# A nanobody against a DUF2922 protein from Lactobacillaceae

A tyrosine on a short loop marks one edge of the binding site on this DUF2922 domain-containing protein from Lactobacillaceae. Beside it, leucine-rich strands and a helix form a largely hydrophobic surface. All structures and outcomes reported here are computational predictions, untested by experiment.

Target sequence: MKHLELIYRNSDSKLTTLRLTYAQENLTEAATKKAMQDIAALKMFDNNGVNPYVEPVAARYVETNTDPIFDTRSAS

Starting nanobody (VHH): QVQLVETGGGLVQPGGSLRLSCTASGFTGPIELATWYRQAPGKQRELVAVIIVPEDRKNYTDSVRGRFTISRDNTKNMVYLQMNSLKPEDTAVYYCNVFGINSWGQGTQVTVSS

Predicted complex (target, then binder):
Amino acid sequence: MKHLELIYRNSDSKLTTLRLTYAQENLTEAATKKAMQDIAALKMFDNNGVNPYVEPVAARYVETNTDPIFDTRSAS
Amino acid sequence: QVQLVETGGGLVQPGGSLRLSCTASGFTGPIELATWYRQAPGKQRELVAVIIVPEDRKNYTDSVRGRFTISRDNTKNMVYLQMNSLKPEDTAVYYCNVFGINSWGQGTQVTVSS
Repeated sequence: MKHLELIYRNSDSKLTTLRLTYAQENLTEAATKKAMQDIAALKMFDNNGVNPYVEPVAARYVETNTDPIFDTRSAS
Repeated sequence: QVQLVETGGGLVQPGGSLRLSCTASGFTGPIELATWYRQAPGKQRELVAVIIVPEDRKNYTDSVRGRFTISRDNTKNMVYLQMNSLKPEDTAVYYCNVFGINSWGQGTQVTVSS
């Protein structure tokens, strides 16, 4: 299953990842970066005074594949 | 093909209320990150509100904070903007957007006038 990760630097200079399960696979760098920048401009501080969405760092699709050696759960 | 359709605009007096709706037709998953933008004549499109569902977070531009509420209906893939205490400076075409969709709807006109 593929999901989208939006990676921001927060106001403490640490990375924060926003995961979205449903996204089109044809997102462009320009449109994605612009949307992330627009969200950052709202300055969404949490209860601890940290803004998790300050600087867009990366956006990526993530897909996990497994190659089983064995799996007893598929036996009926 | 995913299409965004905004409804609920109209003419309203100052101090009035409107509820805008956004339908993401053809979108197969739950809406996880949605925004409302507005564009007044001669101005650039500006972000008004955001909802980030996985983080359970909402935020607003300063000029609408306390008056507007963004929300989402999980069961209908719809996004709403409740606009209370409307002012003439809220007059604009309002657009929704859903992160992960590359298109814009036609928007819905909100006019606040005496």

Numbering is sequential along each chain, with no antibody scheme applied. Mutated residues always belong to the binder, and the residues they contact belong to the target. Each step was built on the running best and compared with it.

## CDR1 and CDR2 along the strand

Step 1 changed Leu33 to Ile in CDR1 and Ile52 to Met in CDR2. Leu33 had touched target Leu20 and Ile39, and Ile52 had touched Leu18, Met44 and Tyr53. Predicted affinity was maintained, so the starting design stayed. Ile33 lost Ile39 while Met52 gained it, perhaps an even trade.

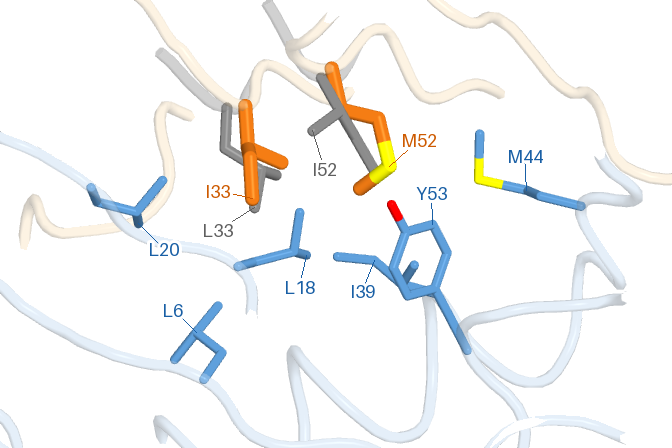
Ile52 to Met and Leu33 to Ile near target Leu18, Leu20 and Ile39, with old side chains gray, new ones orange and target residues blue. Dashes in these pictures mark polar contacts in a single prediction; only those that persist from model to model count as bonds in the text.

Step 2 combined Val53 to Ile, Pro54 to Lys and Lys58 to Ile in CDR2 with Ile101 to Leu in CDR3. Val53 had no stable partner, and the others only grazed target Arg19, Met44 and Gln24, respectively. The variant was predicted to bind more tightly and became the running best. Leu101 settled against Gln24, and binder Arg57 traded its backbone hydrogen bonds for one to Tyr53. No single mutation could be credited.

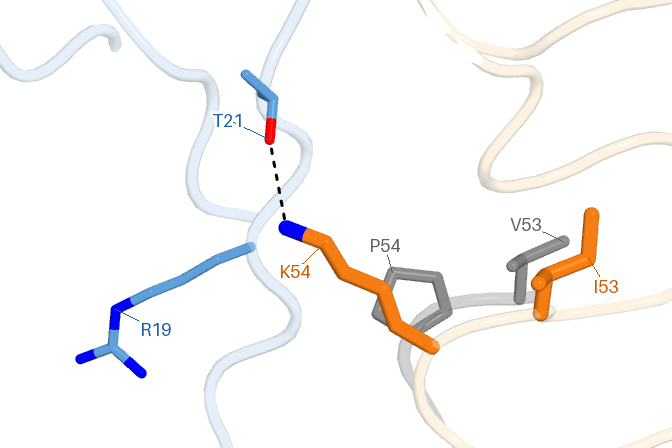
Pro54 to Lys and Val53 to Ile, with target Arg19 and Thr21.

Step 3 changed Glu32 to Phe, Leu33 to Gly, Ile58 to Phe and Leu101 to Ile. CDR1's Glu32 had hydrogen-bonded to target Thr21 and the backbone of Thr21 and Tyr22. Leu33 had covered Leu20 and Ile39, Ile58 had brushed Met44, and Leu101 had met Gln24. The predicted effect was severely detrimental, and no reliable binding arrangement emerged. Losing both a polar anchor and its hydrophobic neighbor was a plausible cause.

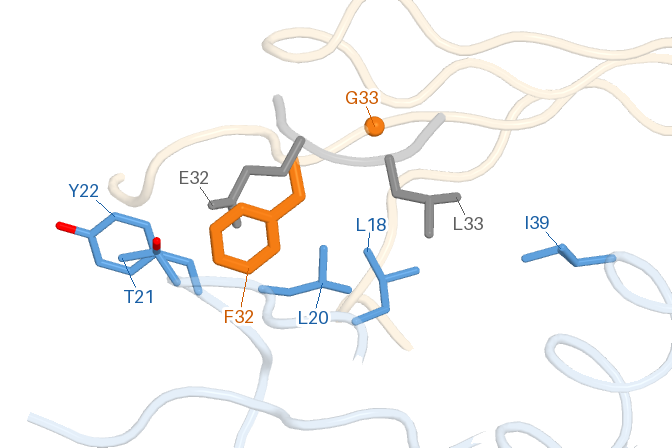
Glu32 to Phe and Leu33 to Gly, overlaid on the earlier pose near target Leu20, Thr21 and Tyr22.

Step 4 made Ile52 to Met alone, where isoleucine had contacted target Leu18, Met44 and Tyr53. This was a predicted improvement and was carried forward. Methionine kept the same partners, so the contacts did not explain the gain, although its flexible, unbranched chain may have fitted among them better.

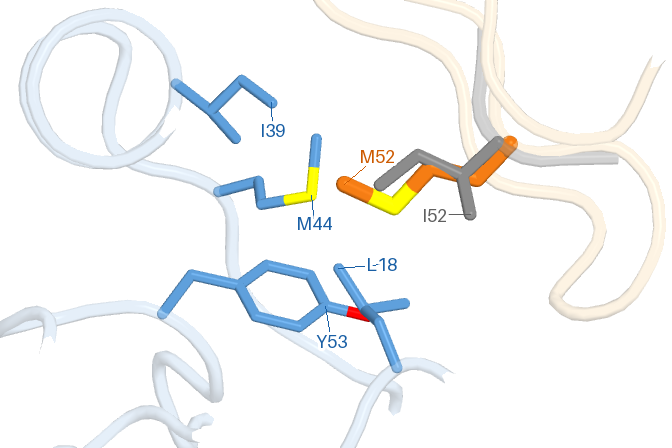
Ile52 to Met among target Leu18, Ile39, Met44 and Tyr53.

## The rim of the site

Step 5 paired Asn59 to Asp in CDR2 with Asn102 to His in CDR3. Asn59 had hydrogen-bonded to the backbone of target Leu42 and Lys43, and the backbone of Asn102 to Gln24. The pair appeared to have no effect on modelled binding and was not kept. Asp59, lacking an amide donor, lost its bonds, while His102 spread over Gln24, Asn26 and Leu27 and bonded to the Glu25 backbone. These changes may have cancelled.

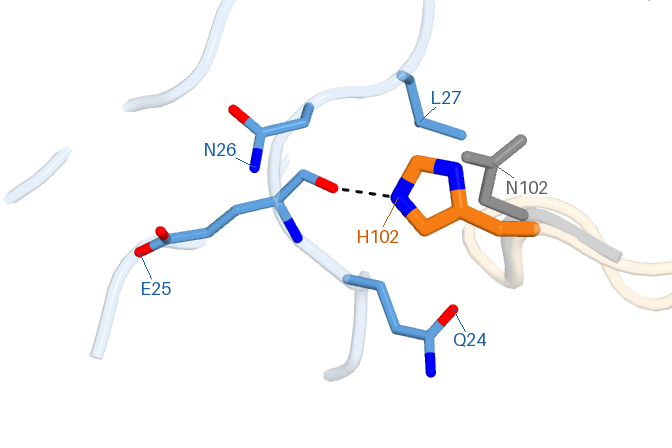
Asn102 to His beside target Gln24, Glu25, Asn26 and Leu27.

Step 6 combined Leu33 to Ile with Asn102 to His, replacing residues that contacted target Leu20 and Ile39, and Gln24, respectively. The variant was predicted to bind about the same and was set aside. Ile33 exchanged Ile39 for Leu18, and His102 again reached Asn26 and Leu27, but binder Phe99 lost some packing, possibly offsetting any benefit.

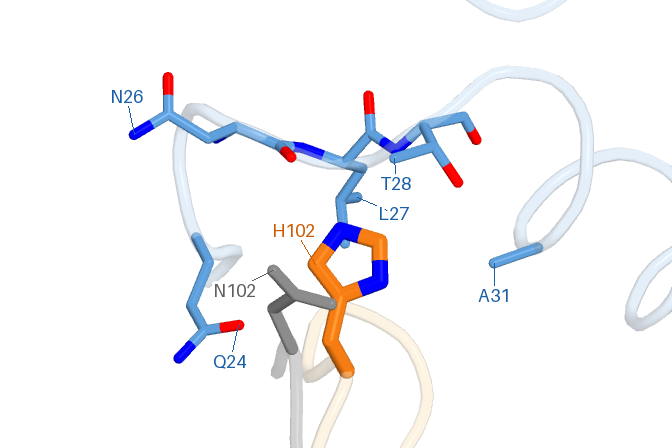
Asn102 to His near target Gln24, Asn26 and Leu27.

Step 7 changed Glu55 to Tyr in CDR2, where glutamate had rested on target Leu18. Predicted affinity decreased, even though tyrosine kept that contact and added a hydrogen bond to the Arg19 backbone. The loss of a negative charge near Arg19 might have outweighed the new bond.

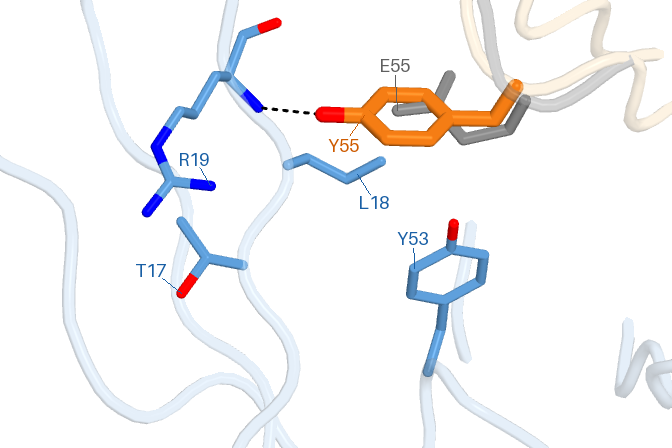
Glu55 to Tyr beside target Leu18 and Arg19.

Step 8 changed Phe27 to Val in CDR1, removing a ring that lay against target Tyr22. The variant was expected to bind as tightly as the running best and was not adopted. Valine found no lasting partner, but binder Glu32 picked up Tyr22, suggesting that the ring was dispensable.

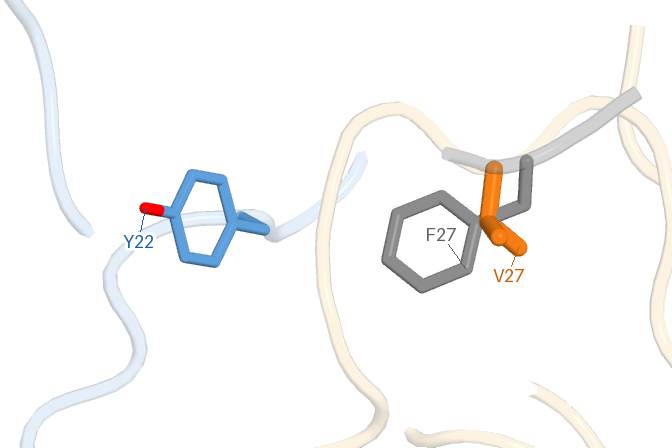
Phe27 to Val beside target Tyr22.

Step 9 combined Glu32 to Phe, Asn59 to Asp, Leu101 to Gln and Asn102 to Gly. The original residues had engaged target Leu20 and Thr21, Leu42 through Met44, Tyr22, and Gln24, respectively. The modelled effect was strongly detrimental, leaving the binder without a dependable placement. Phe32, shared with step 3 and unable to form side-chain hydrogen bonds, was the main suspect, though never tested alone.

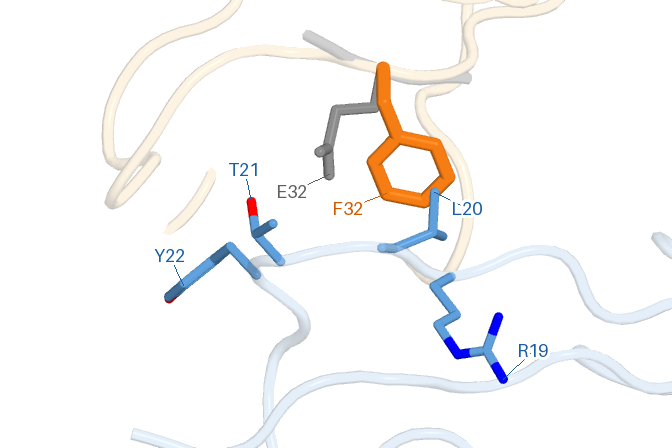
Glu32 to Phe, overlaid on the earlier pose near target Leu20, Thr21 and Tyr22.

## The hydrophobic surface and its borders

Step 10 changed Leu33 to Ile, Arg57 to Val, Asn59 to Gln and Phe99 to Asn. Leu33 and Asn59 had the partners already described, and Arg57 had lain along target Met44, Pro52 and Tyr53. CDR3's Phe99 had sat between the strand leucines (Leu4, Leu6, Leu20) and the helix. The set was a large predicted step backward. Val57 and Asn99 only skimmed the target, and Gln59 made no hydrogen bonds, so the damage probably had several sources.

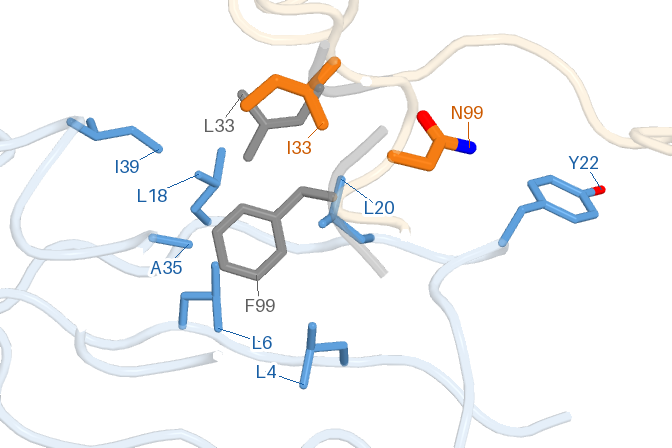
Phe99 to Asn and Leu33 to Ile near target Leu4, Leu6, Leu20 and Ile39.

Step 11 combined Phe27 to Tyr, Phe99 to Ile, Gly100 to Leu and Leu101 to Thr. Phe27 and Leu101 had touched target Tyr22, Phe99 had occupied the leucine patch, and Gly100 had bonded backbone to backbone with Gln24. The combination appeared to impair modelled binding. Leu100 kept that bond and reached Leu4, Leu6 and Leu27, while Ile99 moved to Tyr22, suggesting an unfavorable shift of CDR3.

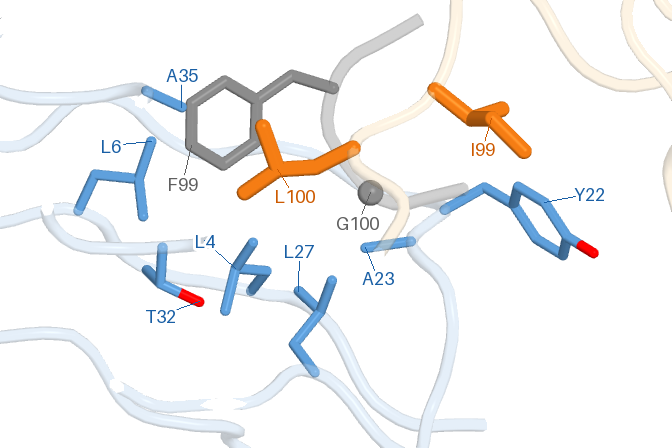
Gly100 to Leu and Phe99 to Ile near target Leu4, Leu6, Tyr22 and Leu27.

Step 12 changed Met52 to Ile, Lys54 to Ser, Leu101 to Ile and Asn102 to Gly. Met52 had touched target Leu18, Met44 and Tyr53, and Lys54 now bonded to the Arg19 backbone. Leu101 had met Tyr22, and Asn102 Gln24. The variant was predicted to bind worse. Ile52 kept its partners but reversed step 4, and the other new residues made only glancing contact; both effects probably contributed.

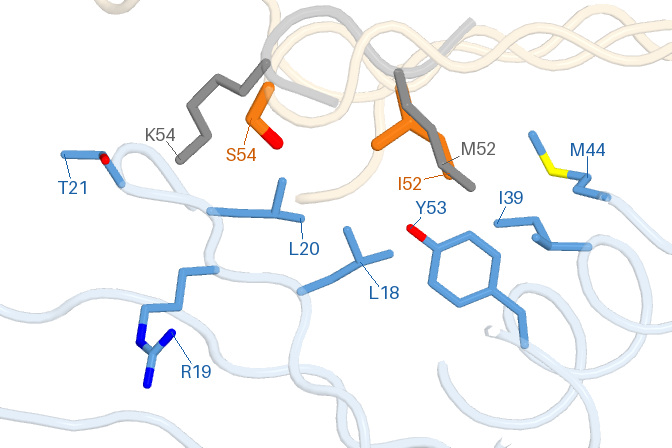
Met52 to Ile and Lys54 to Ser near target Leu18, Arg19 and Tyr53.

Step 13 combined Glu55 to Trp, Arg57 to Trp, Asn59 to Ser and Gly100 to Asn. These positions had engaged target Leu18, Met44 with Pro52 and Tyr53, Leu42 through Met44, and Gln24, respectively. Predicted affinity fell. Trp57 packed broadly, but Trp55 left Leu18, and hydrogen bonds to Tyr53, Lys43 and Arg19 disappeared. Added bulk apparently could not replace them.

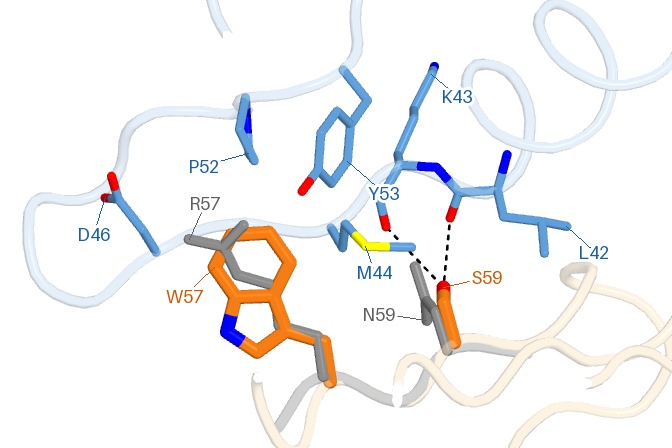
Arg57 to Trp and Asn59 to Ser near target Leu42, Met44, Pro52 and Tyr53.

Step 14 paired Pro30 to Ser in CDR1 with Phe99 to Ile. Pro30 had scarcely reached target Thr21, whereas Phe99 had extensive contact with the strands and helix. The variant was predicted to bind more tightly and became the running best. Ser30 met Tyr22, Ile99 retained only Leu20, and binder Lys54 gained a hydrogen bond to Thr21. Better seating along the strand may have outweighed the lost packing, but neither mutation was isolated.

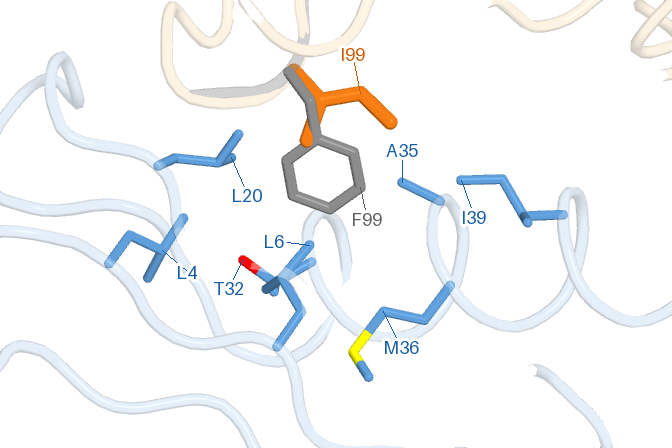
Phe99 to Ile among target Leu4, Leu6, Leu20, Ala35 and Ile39.

## The loops flanking the strand and helix

Step 15 changed Gly29 to Arg, Arg57 to Tyr, Asn59 to Asp and Leu101 to Tyr. Gly29 and Leu101 had lightly touched target Tyr22, while Arg57 and Asn59 had bonded to Tyr53 and the Lys43 backbone. The predicted effect was detrimental. Arg29 and Tyr101 leaned on Tyr22, and Tyr57 bonded to the Phe45 backbone, but losing the links to Pro52, Tyr53 and Lys43 probably cost more.

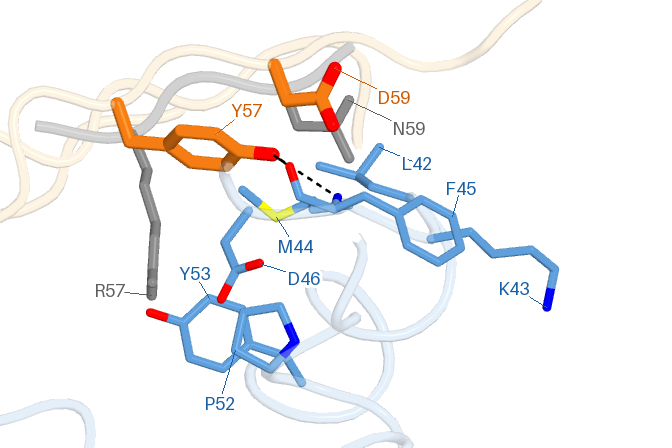
Arg57 to Tyr and Asn59 to Asp near target Lys43, Met44, Phe45 and Tyr53.

Step 16 paired Lys54 to Gly with Glu55 to Thr. Lys54 had bonded to target Thr21 and the Arg19 backbone, and Glu55 had lain on Leu18. This was a major predicted setback. Neither replacement held any contact, and binder Arg57 lost Tyr53, suggesting that the long side chains had secured CDR2 to the strand.

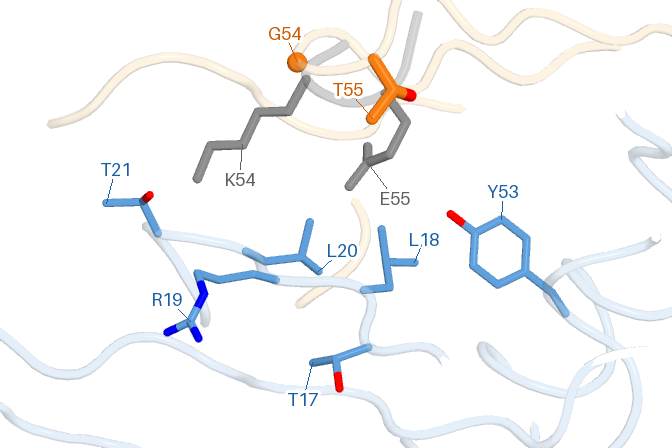
Lys54 to Gly and Glu55 to Thr beside target Leu18, Arg19 and Thr21.

Step 17 combined Ser30 to Lys, Glu32 to Asp, Gly100 to Phe and Asn102 to Ser. The originals had engaged target Tyr22, Leu20 through Tyr22, Gln24, and Leu27, respectively. The set appeared to weaken modelled binding. Phe100 entered the leucine patch but lost the Gln24 bond, and Lys30 and the shorter Asp32 largely released Tyr22. New packing apparently did not offset the looser hold on this loop.

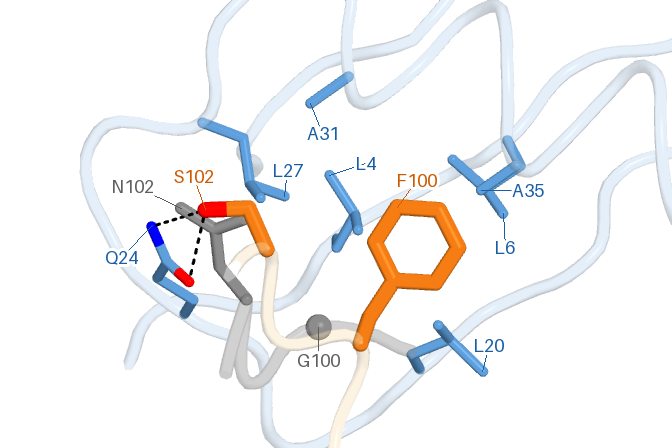
Gly100 to Phe and Asn102 to Ser near target Leu4, Leu6, Gln24 and Leu27.

## Binder residues near the helix

Step 18 changed Val50 to Met in CDR2, where valine had touched target Ile39. The variant was predicted to bind far worse. Methionine additionally reached Leu42 and Met44, but binder Leu47 lost Ile39, Met52 lost Leu18, and Lys54 lost its Arg19 bond. The longer chain probably pushed its neighbors away from the target.

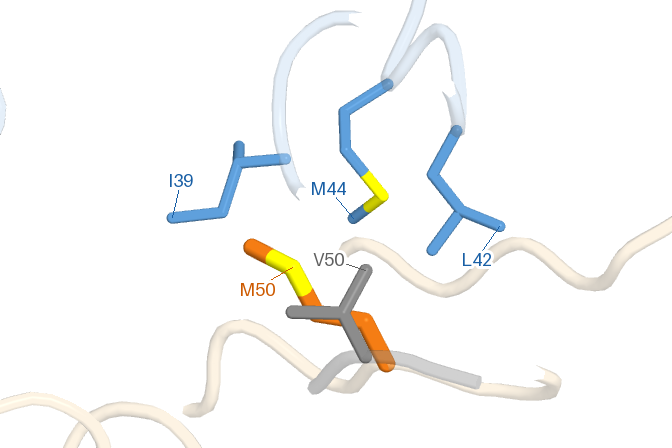
Val50 to Met against target Ile39, Leu42 and Met44.

Step 19 made Leu33 to Ile alone, where leucine had contacted target Leu20. Predicted affinity was maintained, and the running best stayed. Isoleucine touched both Leu18 and Leu20, suggesting that either aliphatic shape suited this surface.

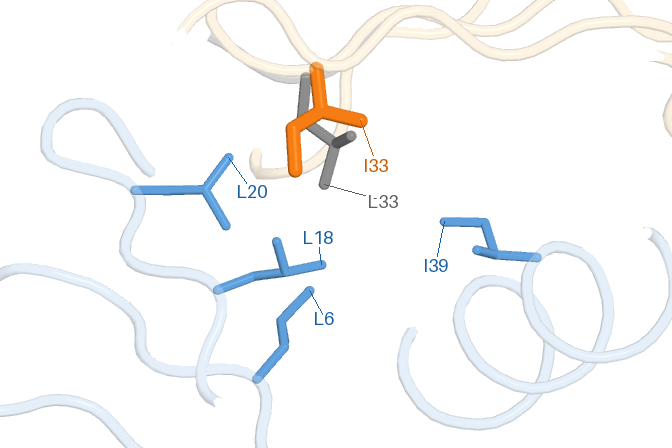
Leu33 to Ile near target Leu18 and Leu20.

## The best design and the target's preferences

The best design came from step 14 and carried Pro30 to Ser, Ile52 to Met, Val53 to Ile, Pro54 to Lys, Lys58 to Ile, Phe99 to Ile and Ile101 to Leu. It was predicted to bind far better than the start, with moderate confidence in the interface.

Final sequence: QVQLVETGGGLVQPGGSLRLSCTASGFTGSIELATWYRQAPGKQRELVAVIMIKEDRINYTDSVRGRFTISRDNTKNMVYLQMNSLKPEDTAVYYCNVIGLNSWGQGTQVTVSS

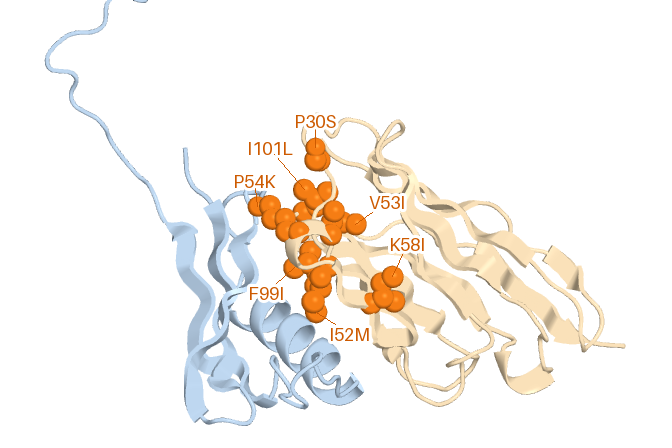
The whole final complex, with the target pale blue, the binder pale orange and side chains that differ from the start as orange spheres.

The predictions favored a binder with long polar side chains along the target's Leu18 to Tyr22 stretch: Glu32 and Lys54 for hydrogen bonds, and Glu55 over Leu18. On the hydrophobic surface they favored leucine or isoleucine at binder position 33, compact valine at 50, methionine at 52 and, alongside Ser30, isoleucine at 99. Binder Arg57 and Asn59 held the far edge at target Tyr53 and Lys43, and Gly100 bonded to Gln24, although these were only varied in combinations. Framework Tyr37 and Leu47 met the helix around target Asp38 and were never mutated.

The predictions disfavored methionine at binder position 50 and tyrosine at 55, along with combinations that replaced Glu32, shortened Lys54 or enlarged Gly100. Extra contact was a poor guide when it came at the expense of existing hydrogen bonds.